# Designing an antibody against a helix-hairpin-helix protein

The target is a helix-hairpin-helix DNA-binding motif class 1 domain-containing protein from Colwelliaceae.

Target sequence: MKILQPSLLAFALALTPALTTAYANETAAENKQSVEMRVNLNKASATQLSSLKGIGMKKAAAIIEYRDSYGPFKSVAELTNVKGIGEKFLAKNKEYLTL

Starting antibody Fv, numbered sequentially along each chain: VH: QVQLVESGGGVVRPGRSLRLSCAASGFTSSNYRDNWVRQAPGKGLEWVAYINFIPGHEYYRDSVKGRFTISRDDSKNTLYLQMNSLRTEDTAVYYCARTEEPSKTAPFPHTPLAVWGLGTTVTVSS VL: DIVMTQSPLSLSVTPGEPASISCRSSQSLLSYFGINKLDWYLQKPGHSPQLLIYLVSNRASGVPDRFSGSGSGTEYTLKISRVEAEDVGVYYCMQNRRYSGTFGQGTKLEIK

A model of the two together, with the target as the first chain:
């Protein structure tokens, strides 16, 4: 198995569905890799969260503070309650996030 | 002047149910974090349940999870604790306690349990 | 689950003498924004608990300045510089680093 190391968390944004992929095997492998690389909103470290596009350390800290103070996220969409995180970020990143 | 008043305590046999209420008055914010805290006779304080103003955020201590339900009716300014399948170890004075929160997006939303009710007594005995 | 451990659990003090209560947490209470989320409560005999000190060292409204708090990380202290008869009761520390706050066991303060 090549790399299922924490380095894959740095590439949590690596997968968007290619609408036109003709290769079922490559699409299935990419989907499997994408699922294995998804960032867990409720368990991820600040470093892991900051691997997402548009998330610096301050936003990562805000996400952690939010879940520590109010409780675990109940949906990925709940991220928009975190200061500095809006619908544009959610639309770009929701495929790389899990609970 | 802010106030919390609990009601609904009583004496019941094991396996029965009670519903506690906590009526709130004098508060000016709508962003509350509400708690039930209990105290068994001669014992210390024990957090029981938490609800905040963000939908879906209800949390329980492990020993009551699945038996107790915290809820809030904002139109009546009332917090509830539905207690099912009561056990003798649930015998306690139950307090409600409130924290006002200025915004759900505050970067460090910490306010203390500044307001407490007077408590309502629940006795579970055979 | 953050466990809060107080010591001593009981304290008998001559009026006018100082008192000190220790509170230890199983995990750091320091938030990502540099705030230690530890509060102190007093429950006087026959009464509901009342807020005494919040965020380690801030006295609640009406709390005399003989009460002070200090600490960081996993270790916190409440001090009373001169104990008075009205200070009798049970003192609790509480963490709010997590949404499921937890209390220490309590420290009963009595007058000798």
């Amino acid at each position: 198995m090549k790399i299922l190391q924490p380095s894959l968390l740095a590439f949590a944004l690596a997968l968007t569905p290619a609408l036109t992929t003709a290769y079922a095997n490559e699409t299935a492998a990419e989907n499997k890799q994408s699922v294995e690389m998804r960032v867990n909103l409720n368990k991820a470290s600040a470093t892991q969260l900051s691997s997402l596009k548009g998330i610096g350390m301050k936003k990562a800290a805000a996400i952690i503070e939010y879940r520590d103070s109010y409780g675990p996220f109940k949906s990925v969409a709940e991220l928009t309650n975190v200061k500095g995180i809006g619908e544009k970020f959610l639309a770009k990143n929701k495929e790389y996030l899990t609970l | 002047q802010v106030q919390l008043v609990e009601s609904g305590g009583g004496v019941v046999r094991p396996g029965r149910s009670l519903r506690l209420s906590c009526a709130a008055s004098g508060f000016t914010s709508s962003n509350y974090r509400d708690n039930w805290v209990r105290q068994a006779p001669g014992k210390g304080l024990e957090w029981v349940a938490y609800i905040n103003f963000i939908p879906g955020h209800e949390y329980y201590r492990d020993s009551v999870k699945g038996r107790f339900t915290i809820s809030r009716d904002d139109s009546k300014n009332t917090l509830y604790l539905q207690m099912n399948s009561l056990r003798t170890e649930d015998t306690a004075v139950y307090y409600c306690a409130r924290t006002e929160e200025p915004s759900k997006t505050a970067p460090f939303p910490h306010t203390p349990l500044a307001v407490w009710g007077l408590g309502t007594t629940v006795t579970v005995s055979s | 689950d953050i466990v809060m451990t107080q010591s001593p659990l009981s304290l008998s003090v001559t009026p006018g003498e100082p008192a000190s209560i220790s509170c230890r947490s199983s995990q750091s209470l320091l938030s990502y924004f540099g705030i230690n989320k530890l509060d102190w409560y007093l429950q006087k005999p026959g009464h509901s608990p009342q807020l005494l000190i919040y965020l380690v060292s801030n006295r609640a409204s009406g709390v005399p300045d003989r009460f002070s708090g200090s600490g960081s990380g996993t270790e916190y202290t409440l001090k009373i510089s001169r104990v008075e008869a009205e200070d009798v009761g049970v003192y609790y520390c509480m963490q709010n680093r997590r949404y499921s706050g937890t209390f220490g066991q309590g420290t009963k303060l009595e007058i000798k």

All structures and binding effects here are computed predictions, untested by experiment.

## The target loop around Tyr70

What does heavy-chain His57Arg + light-chain Tyr32Ala do, given that His57 hydrogen-bonds to the target's Glu78 and Tyr70 backbone, while Tyr32 rests on target Ala61 and Ile64?

The pair is predicted to diminish binding, so the starting antibody remains the working design. Arg57 forms a salt bridge with Glu78 and Ala32 keeps the tyrosine's partners, but heavy-chain Asn52 loses its hydrogen bond to the Tyr70 backbone, a possible cost.

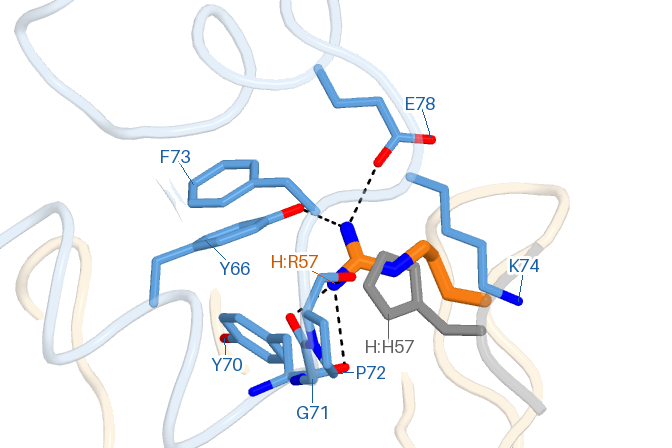
Heavy-chain His57Arg near target Tyr70 and Glu78, with the old side chain gray, the new one orange and target residues blue. These views use one predicted model apiece and draw its polar contacts as dashes; the description keeps to bonds found in a majority of the models.

What about heavy-chain His57Arg + Thr105Asp with light-chain Tyr32Ala + Arg98Gly? Thr105 lies against target Asn81 and Lys83, and Arg98 pairs with target Asp68.

This mutant scores below the working design. It cannot be placed reliably on the target, so no contacts are available to explain why.

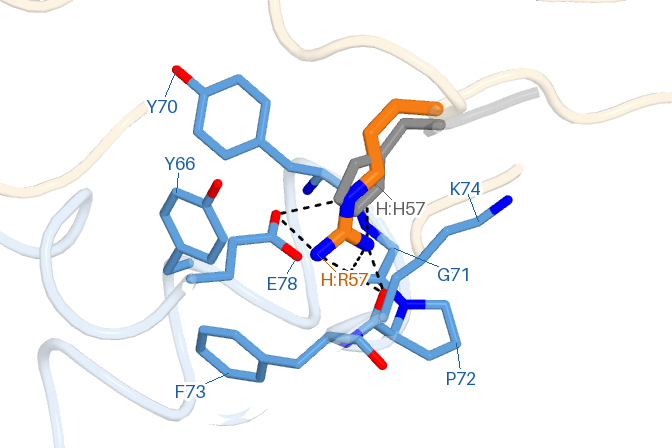
Heavy-chain His57Arg with target Tyr66, Tyr70 and Glu78.

How does heavy-chain His57Arg fare alone, replacing the ring that touches target Gly71, Lys74 and Glu78?

The modelled interaction gets weaker. Arginine pairs with Glu78 and hydrogen-bonds to target Tyr66, yet the heavy-chain Asn52 bond disappears again. In these surroundings, accommodating the longer side chain may cost more than its charge returns.

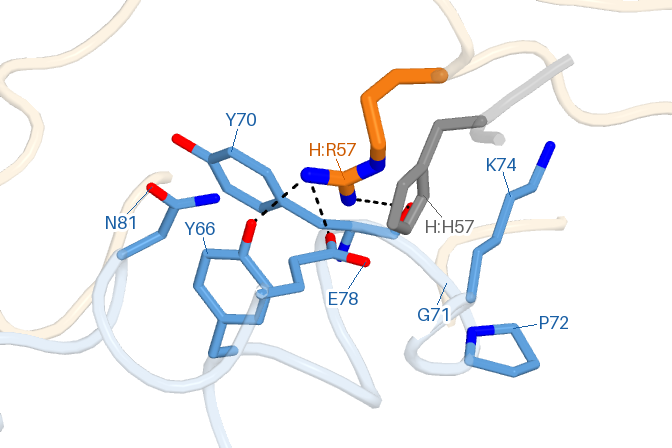
Heavy-chain His57Arg among target Tyr66, Tyr70, Glu78 and Asn81.

Does the answer change with heavy-chain His57Arg + Ala106Thr + Pro109Ile + Thr111Phe? Pro109 sits on target Ser69 and Tyr70, while Ala106 and Thr111 have no lasting contact.

The combination is predicted to boost binding and becomes the working design. Ile109 adds packing and a hydrogen bond from its backbone to target Glu65, Phe111 meets Tyr70, and Thr106 stays unengaged. Since Arg57 alone is unfavorable, the gain plausibly comes from positions 109 and 111, though neither is isolated.

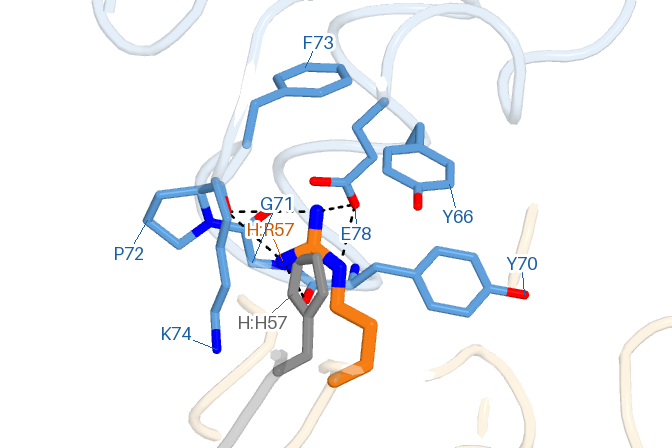
Heavy-chain His57Arg beside target Tyr70, Gly71, Pro72 and Glu78.

Light-chain Tyr99 lies along target Asp68 through Pro72 and bonds to Asp68 backbone to backbone. What happens when Tyr99Phe removes its hydroxyl?

Predicted binding is about the same, and tyrosine stays. Phenylalanine preserves the backbone bond and most of the packing, suggesting that the hydroxyl adds little.

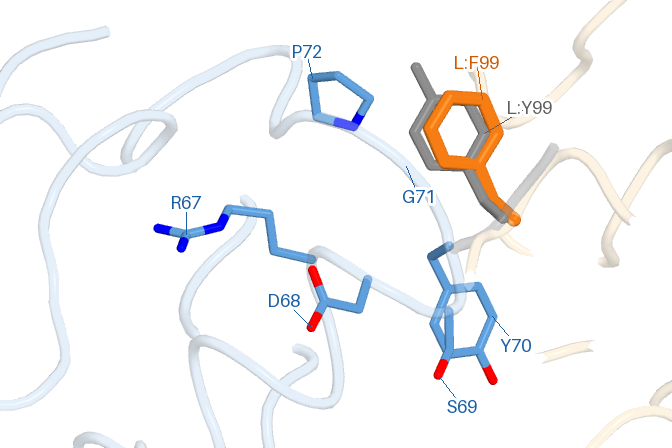
Light-chain Tyr99Phe along target Arg67 through Pro72.

## The third heavy-chain loop and its neighbors

Heavy-chain Lys104 only grazes target Lys83. What comes of Lys104Pro?

The mutant scores level with the working design and is set aside. Proline's backbone accepts a hydrogen bond from Lys83, which may be worth little at the interface's edge.

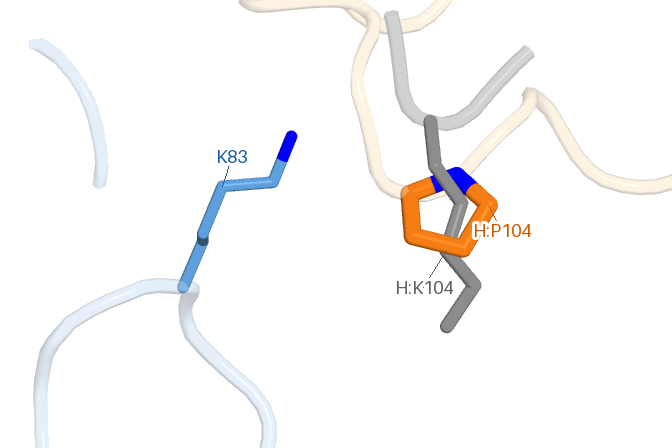
Heavy-chain Lys104Pro beside target Lys83.

What follows from heavy-chain Phe108Lys + light-chain Tyr99His, where Phe108 brushes target Glu65 and Tyr99 lines target Asp68 through Pro72?

Together they are predicted to destabilize the complex. His99 keeps most contacts and the Lys108 backbone bonds to target Tyr70, but heavy-chain Glu101 and Ile109 lose their hydrogen bonds to Tyr70 and Glu65, respectively. A disturbed heavy-chain loop may be responsible.

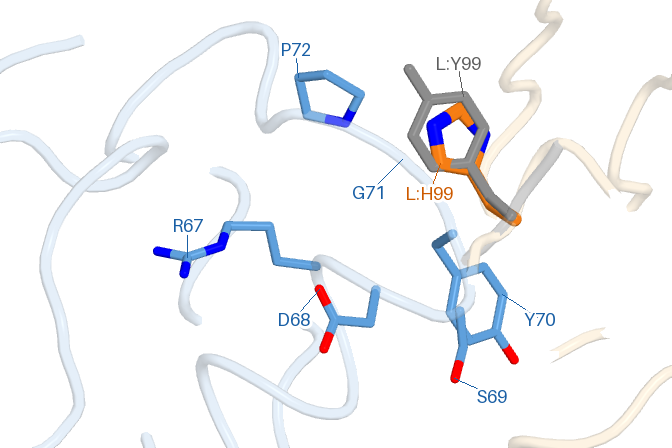
Light-chain Tyr99His along target Arg67 through Pro72.

How about heavy-chain Glu100Pro with light-chain Tyr32Ala + Arg98Gly + Gly101Leu? Tyr32 touches target Ile64, Arg98 pairs with target Asp68, and the others have no regular partner.

The modelled interaction is essentially as strong as before, so the working design stands. Ala32 still reaches Ile64, the Arg98 salt bridge goes, and the antibody shifts, bringing heavy-chain Pro55 onto target Tyr66 and Tyr70. Gains and losses may cancel.

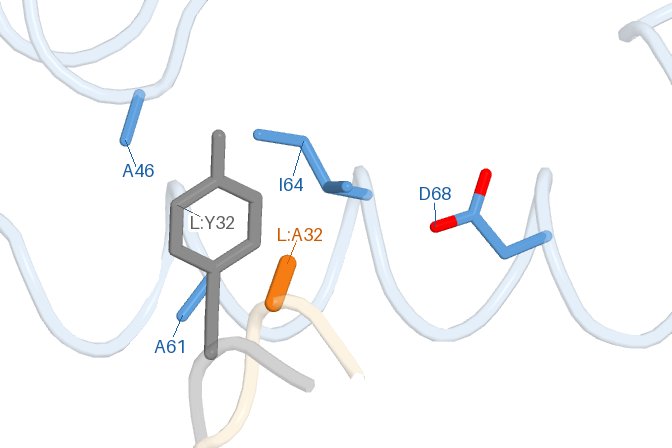
Light-chain Tyr32Ala near target Ala61, Ile64 and Asp68.

What is the effect of heavy-chain Ile54Val + Arg57Leu + Glu101Ser + Ile109Thr? All the outgoing residues touch target Tyr70, and Arg57 also pairs with target Glu78.

This mutant scores far below the working design, and its placement is too uncertain to read contacts from. Changing so much around Tyr70 is a plausible cause, but no single substitution can be blamed.

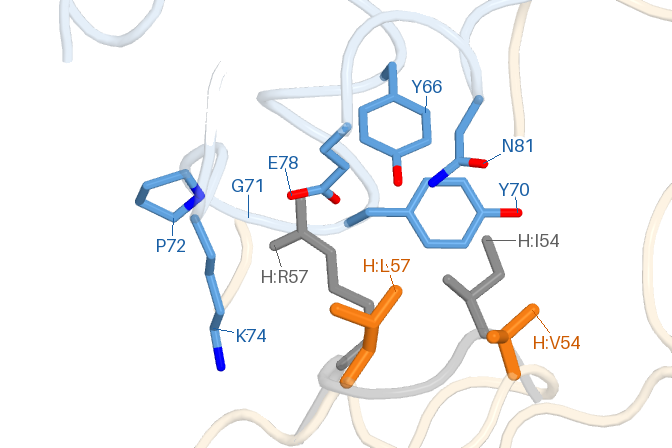
Heavy-chain Arg57Leu + Ile54Val, overlaid on the earlier design's pose, near target Tyr66, Tyr70 and Glu78.

## Around target Glu65 and Ser69

Light-chain Lys37 forms a salt bridge with target Glu65 and a hydrogen bond with target Ser69. How does Lys37Asn compare?

The modelled interaction gets much weaker. Asn37 makes no lasting contact, and heavy-chain Glu101 loses its bond to target Tyr70. The shorter, neutral amide probably lacks both the reach and the charge this site needs.

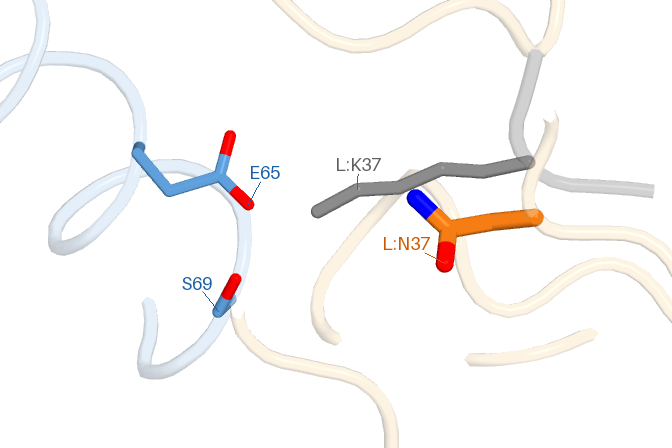
Light-chain Lys37Asn with target Glu65 and Ser69.

Where does heavy-chain Arg57His + Lys104Thr + Phe111Tyr with light-chain Arg98Gly lead? The arginines pair with target Glu78 and Asp68, respectively, Lys104 skims target Lys83, and Phe111 leans on target Tyr70.

Predicted binding hardly moves, and nothing is carried forward. His57 hydrogen-bonds to Glu78 and Tyr111 adds a hydrogen bond to Tyr70, perhaps offsetting the missing salt bridges.

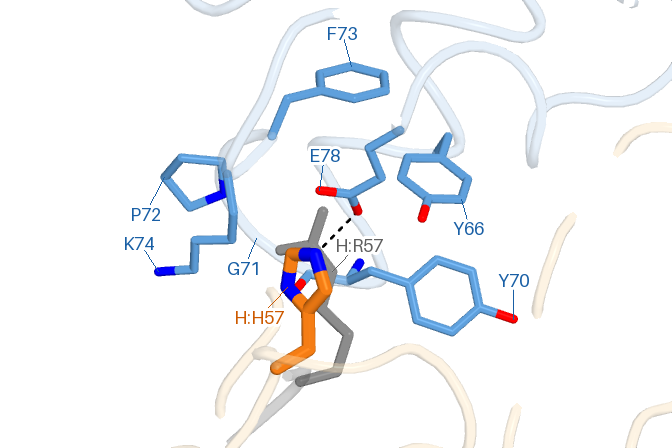
Heavy-chain Arg57His near target Tyr70, Lys74 and Glu78.

What of heavy-chain Phe108Tyr + light-chain Tyr32Ala, with Phe108 just reaching target Glu65 and Tyr32 against target Ile64?

The pair is predicted to stabilize the complex and joins the working design. The Tyr108 backbone bonds to target Lys83, and Ala32 fits against target Ala61 and Ile64. The loops may settle better, but Ala32 also appears in neutral and unfavorable mutants, so the credit belongs to the combination.

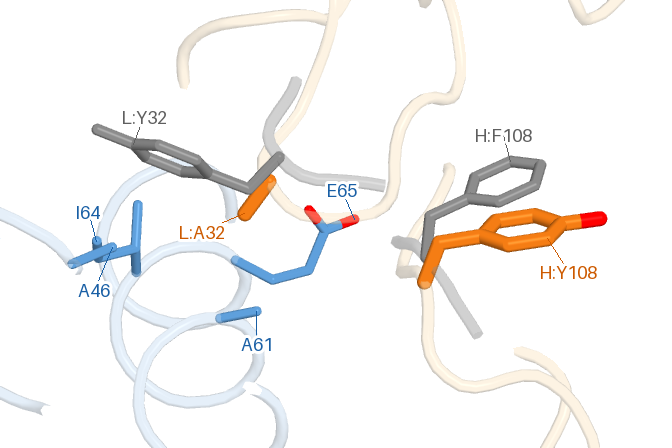
Light-chain Tyr32Ala + heavy-chain Phe108Tyr near target Ala61, Ile64 and Glu65.

What happens with heavy-chain Ile109Pro and light-chain Ser31Gly + Ala32Tyr + Tyr99Phe? On the target, Ile109 bonds to Glu65, Ser31 grazes it, Ala32 touches Ala61 and Ile64, and Tyr99 lines Asp68 through Pro72.

The set is predicted to diminish binding sharply. Tyr32 gains contact with Glu65 and Phe99 keeps most of its partners, but Pro109 loses both packing and hydrogen bonding to Glu65. Proline has no backbone NH to donate, making it a likely contributor.

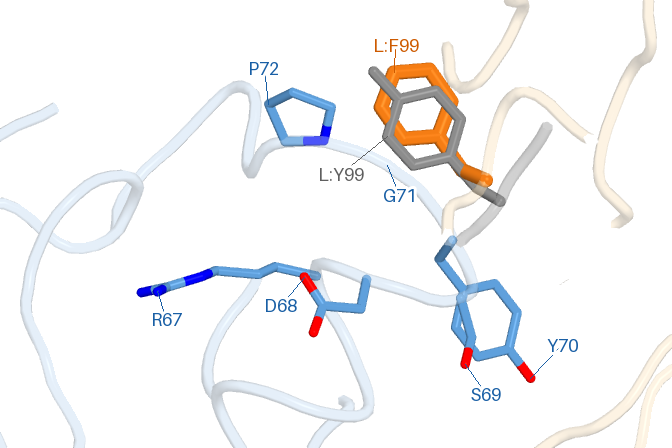
Light-chain Tyr99Phe beside target Asp68, Ser69, Tyr70 and Pro72.

And heavy-chain Glu58Lys + Pro107Thr + Tyr108Phe + Ile109Pro? Glu58 has no regular partner, Pro107 brushes target Glu65 and Lys83, and the Tyr108 and Ile109 backbones bond to Lys83 and Glu65, respectively.

The modelled interaction gets far weaker. Lys58 scarcely reaches target Lys74 and Thr107 disengages. Phe108 and Pro109 rest on Glu65, but the loop's backbone bonds to Glu65 and Lys83 vanish. This again suggests that Pro109 is costly, without isolating it.

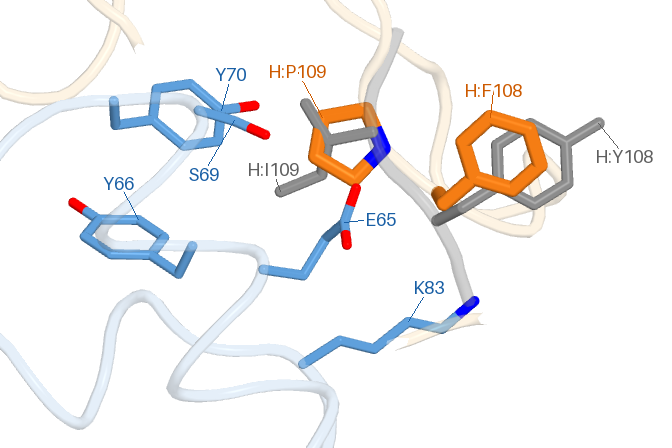
Heavy-chain Ile109Pro + Tyr108Phe near target Glu65, Ser69, Tyr70 and Lys83.

## Charged residues along the target helix

Heavy-chain Pro107 makes only glancing contact with target Glu65 and Lys83. What does Pro107Asp do?

It scores above the working design and is carried forward. Asp107 forms a salt bridge with target Lys58 while contacts elsewhere hold, so the gain probably comes from matching a previously unused positive charge.

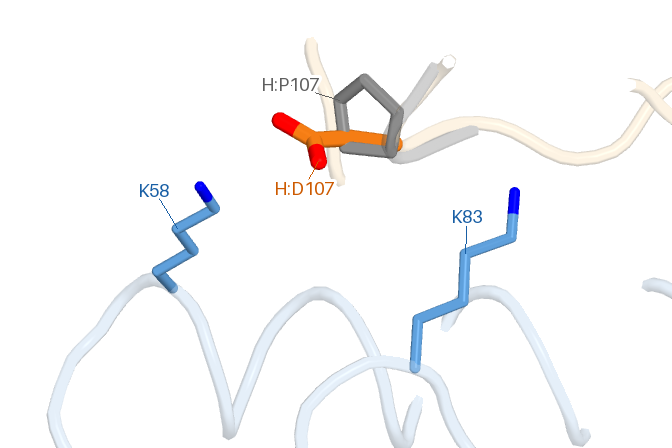
Heavy-chain Pro107Asp with target Lys58 and Lys83.

Light-chain Ser31 skims target Glu65, while light-chain Arg98 pairs with target Asp68. How does Ser31Arg + Arg98Phe fare?

It is predicted to destabilize the complex. Arg31 now pairs with Asp68, but Phe98 hardly reaches that residue and light-chain Arg97 loses its own salt bridge to it. Because some mutants tolerate losing Arg98, the wider disturbance may matter more.

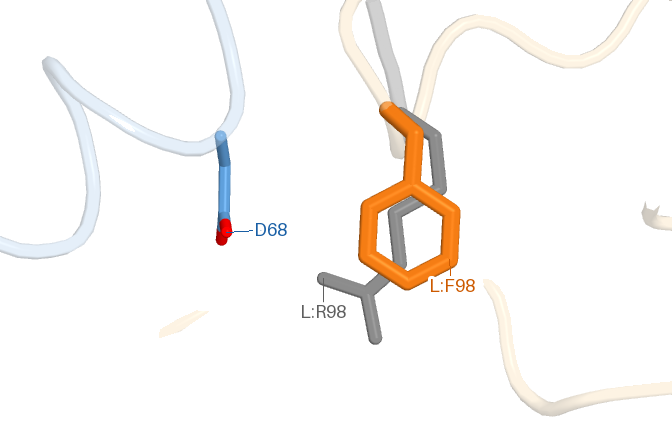
Light-chain Arg98Phe beside target Asp68.

What results from heavy-chain Arg33Lys + light-chain Tyr99His, when Arg33 bonds to the target's Ser69 backbone and Tyr99 lies along target Asp68 through Pro72?

Predicted binding stays about level, and neither substitution is kept. Lys33 and His99 preserve the hydrogen bonds to the target backbone, and heavy-chain Asn52 regains its bond to target Tyr70. Similar chemistry appears to suffice here.

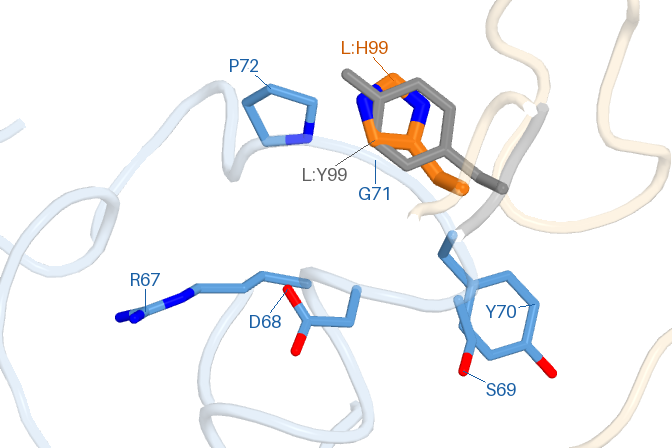
Light-chain Tyr99His beside target Asp68, Ser69, Gly71 and Pro72.

## The whole interface

The best design carries heavy-chain His57Arg + Ala106Thr + Pro107Asp + Phe108Tyr + Pro109Ile + Thr111Phe and light-chain Tyr32Ala. It scores far above the starting antibody, with moderate confidence in its predicted interface.

Final sequence: VH: QVQLVESGGGVVRPGRSLRLSCAASGFTSSNYRDNWVRQAPGKGLEWVAYINFIPGREYYRDSVKGRFTISRDDSKNTLYLQMNSLRTEDTAVYYCARTEEPSKTTDYIHFPLAVWGLGTTVTVSS VL: DIVMTQSPLSLSVTPGEPASISCRSSQSLLSAFGINKLDWYLQKPGHSPQLLIYLVSNRASGVPDRFSGSGSGTEYTLKISRVEAEDVGVYYCMQNRRYSGTFGQGTKLEIK

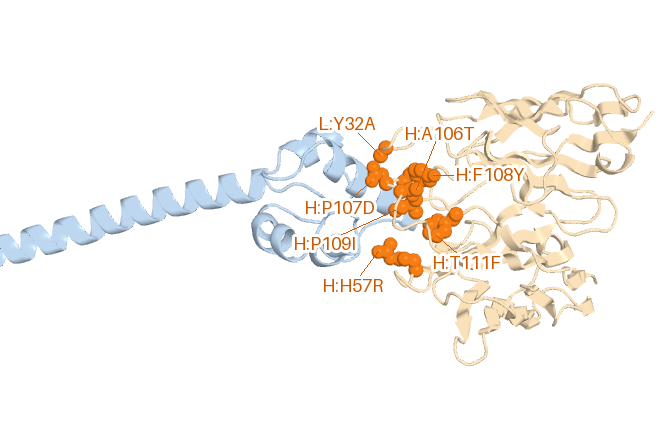
The final complex, with the target pale blue, the antibody pale orange and side chains that differ from the start as orange spheres.

The predictions favor matching the target's charges. The clearest cases are a long, positive side chain at light-chain 37 for target Glu65 and an acidic one at heavy-chain 107 for target Lys58. Light-chain Arg97 and Arg98 meet target Asp68, although Arg98 is sometimes dispensable. Heavy-chain 57 suits a hydrogen-bond donor for target Glu78, with arginine or histidine serving according to context.

They also favor hydrophobic cover for target Tyr70 from heavy-chain Ile109 and Phe111, a ring at light-chain 99, a donor at heavy-chain 33, and a heavy-chain backbone able to bond to target Glu65 and Lys83. Heavy-chain Tyr108 and a small light-chain Ala32 are favored together. The predictions argue against a short, neutral replacement for light-chain Lys37 and, less directly, against proline at heavy-chain 109, displacing light-chain Arg97, or stripping several contacts from target Tyr70 at once.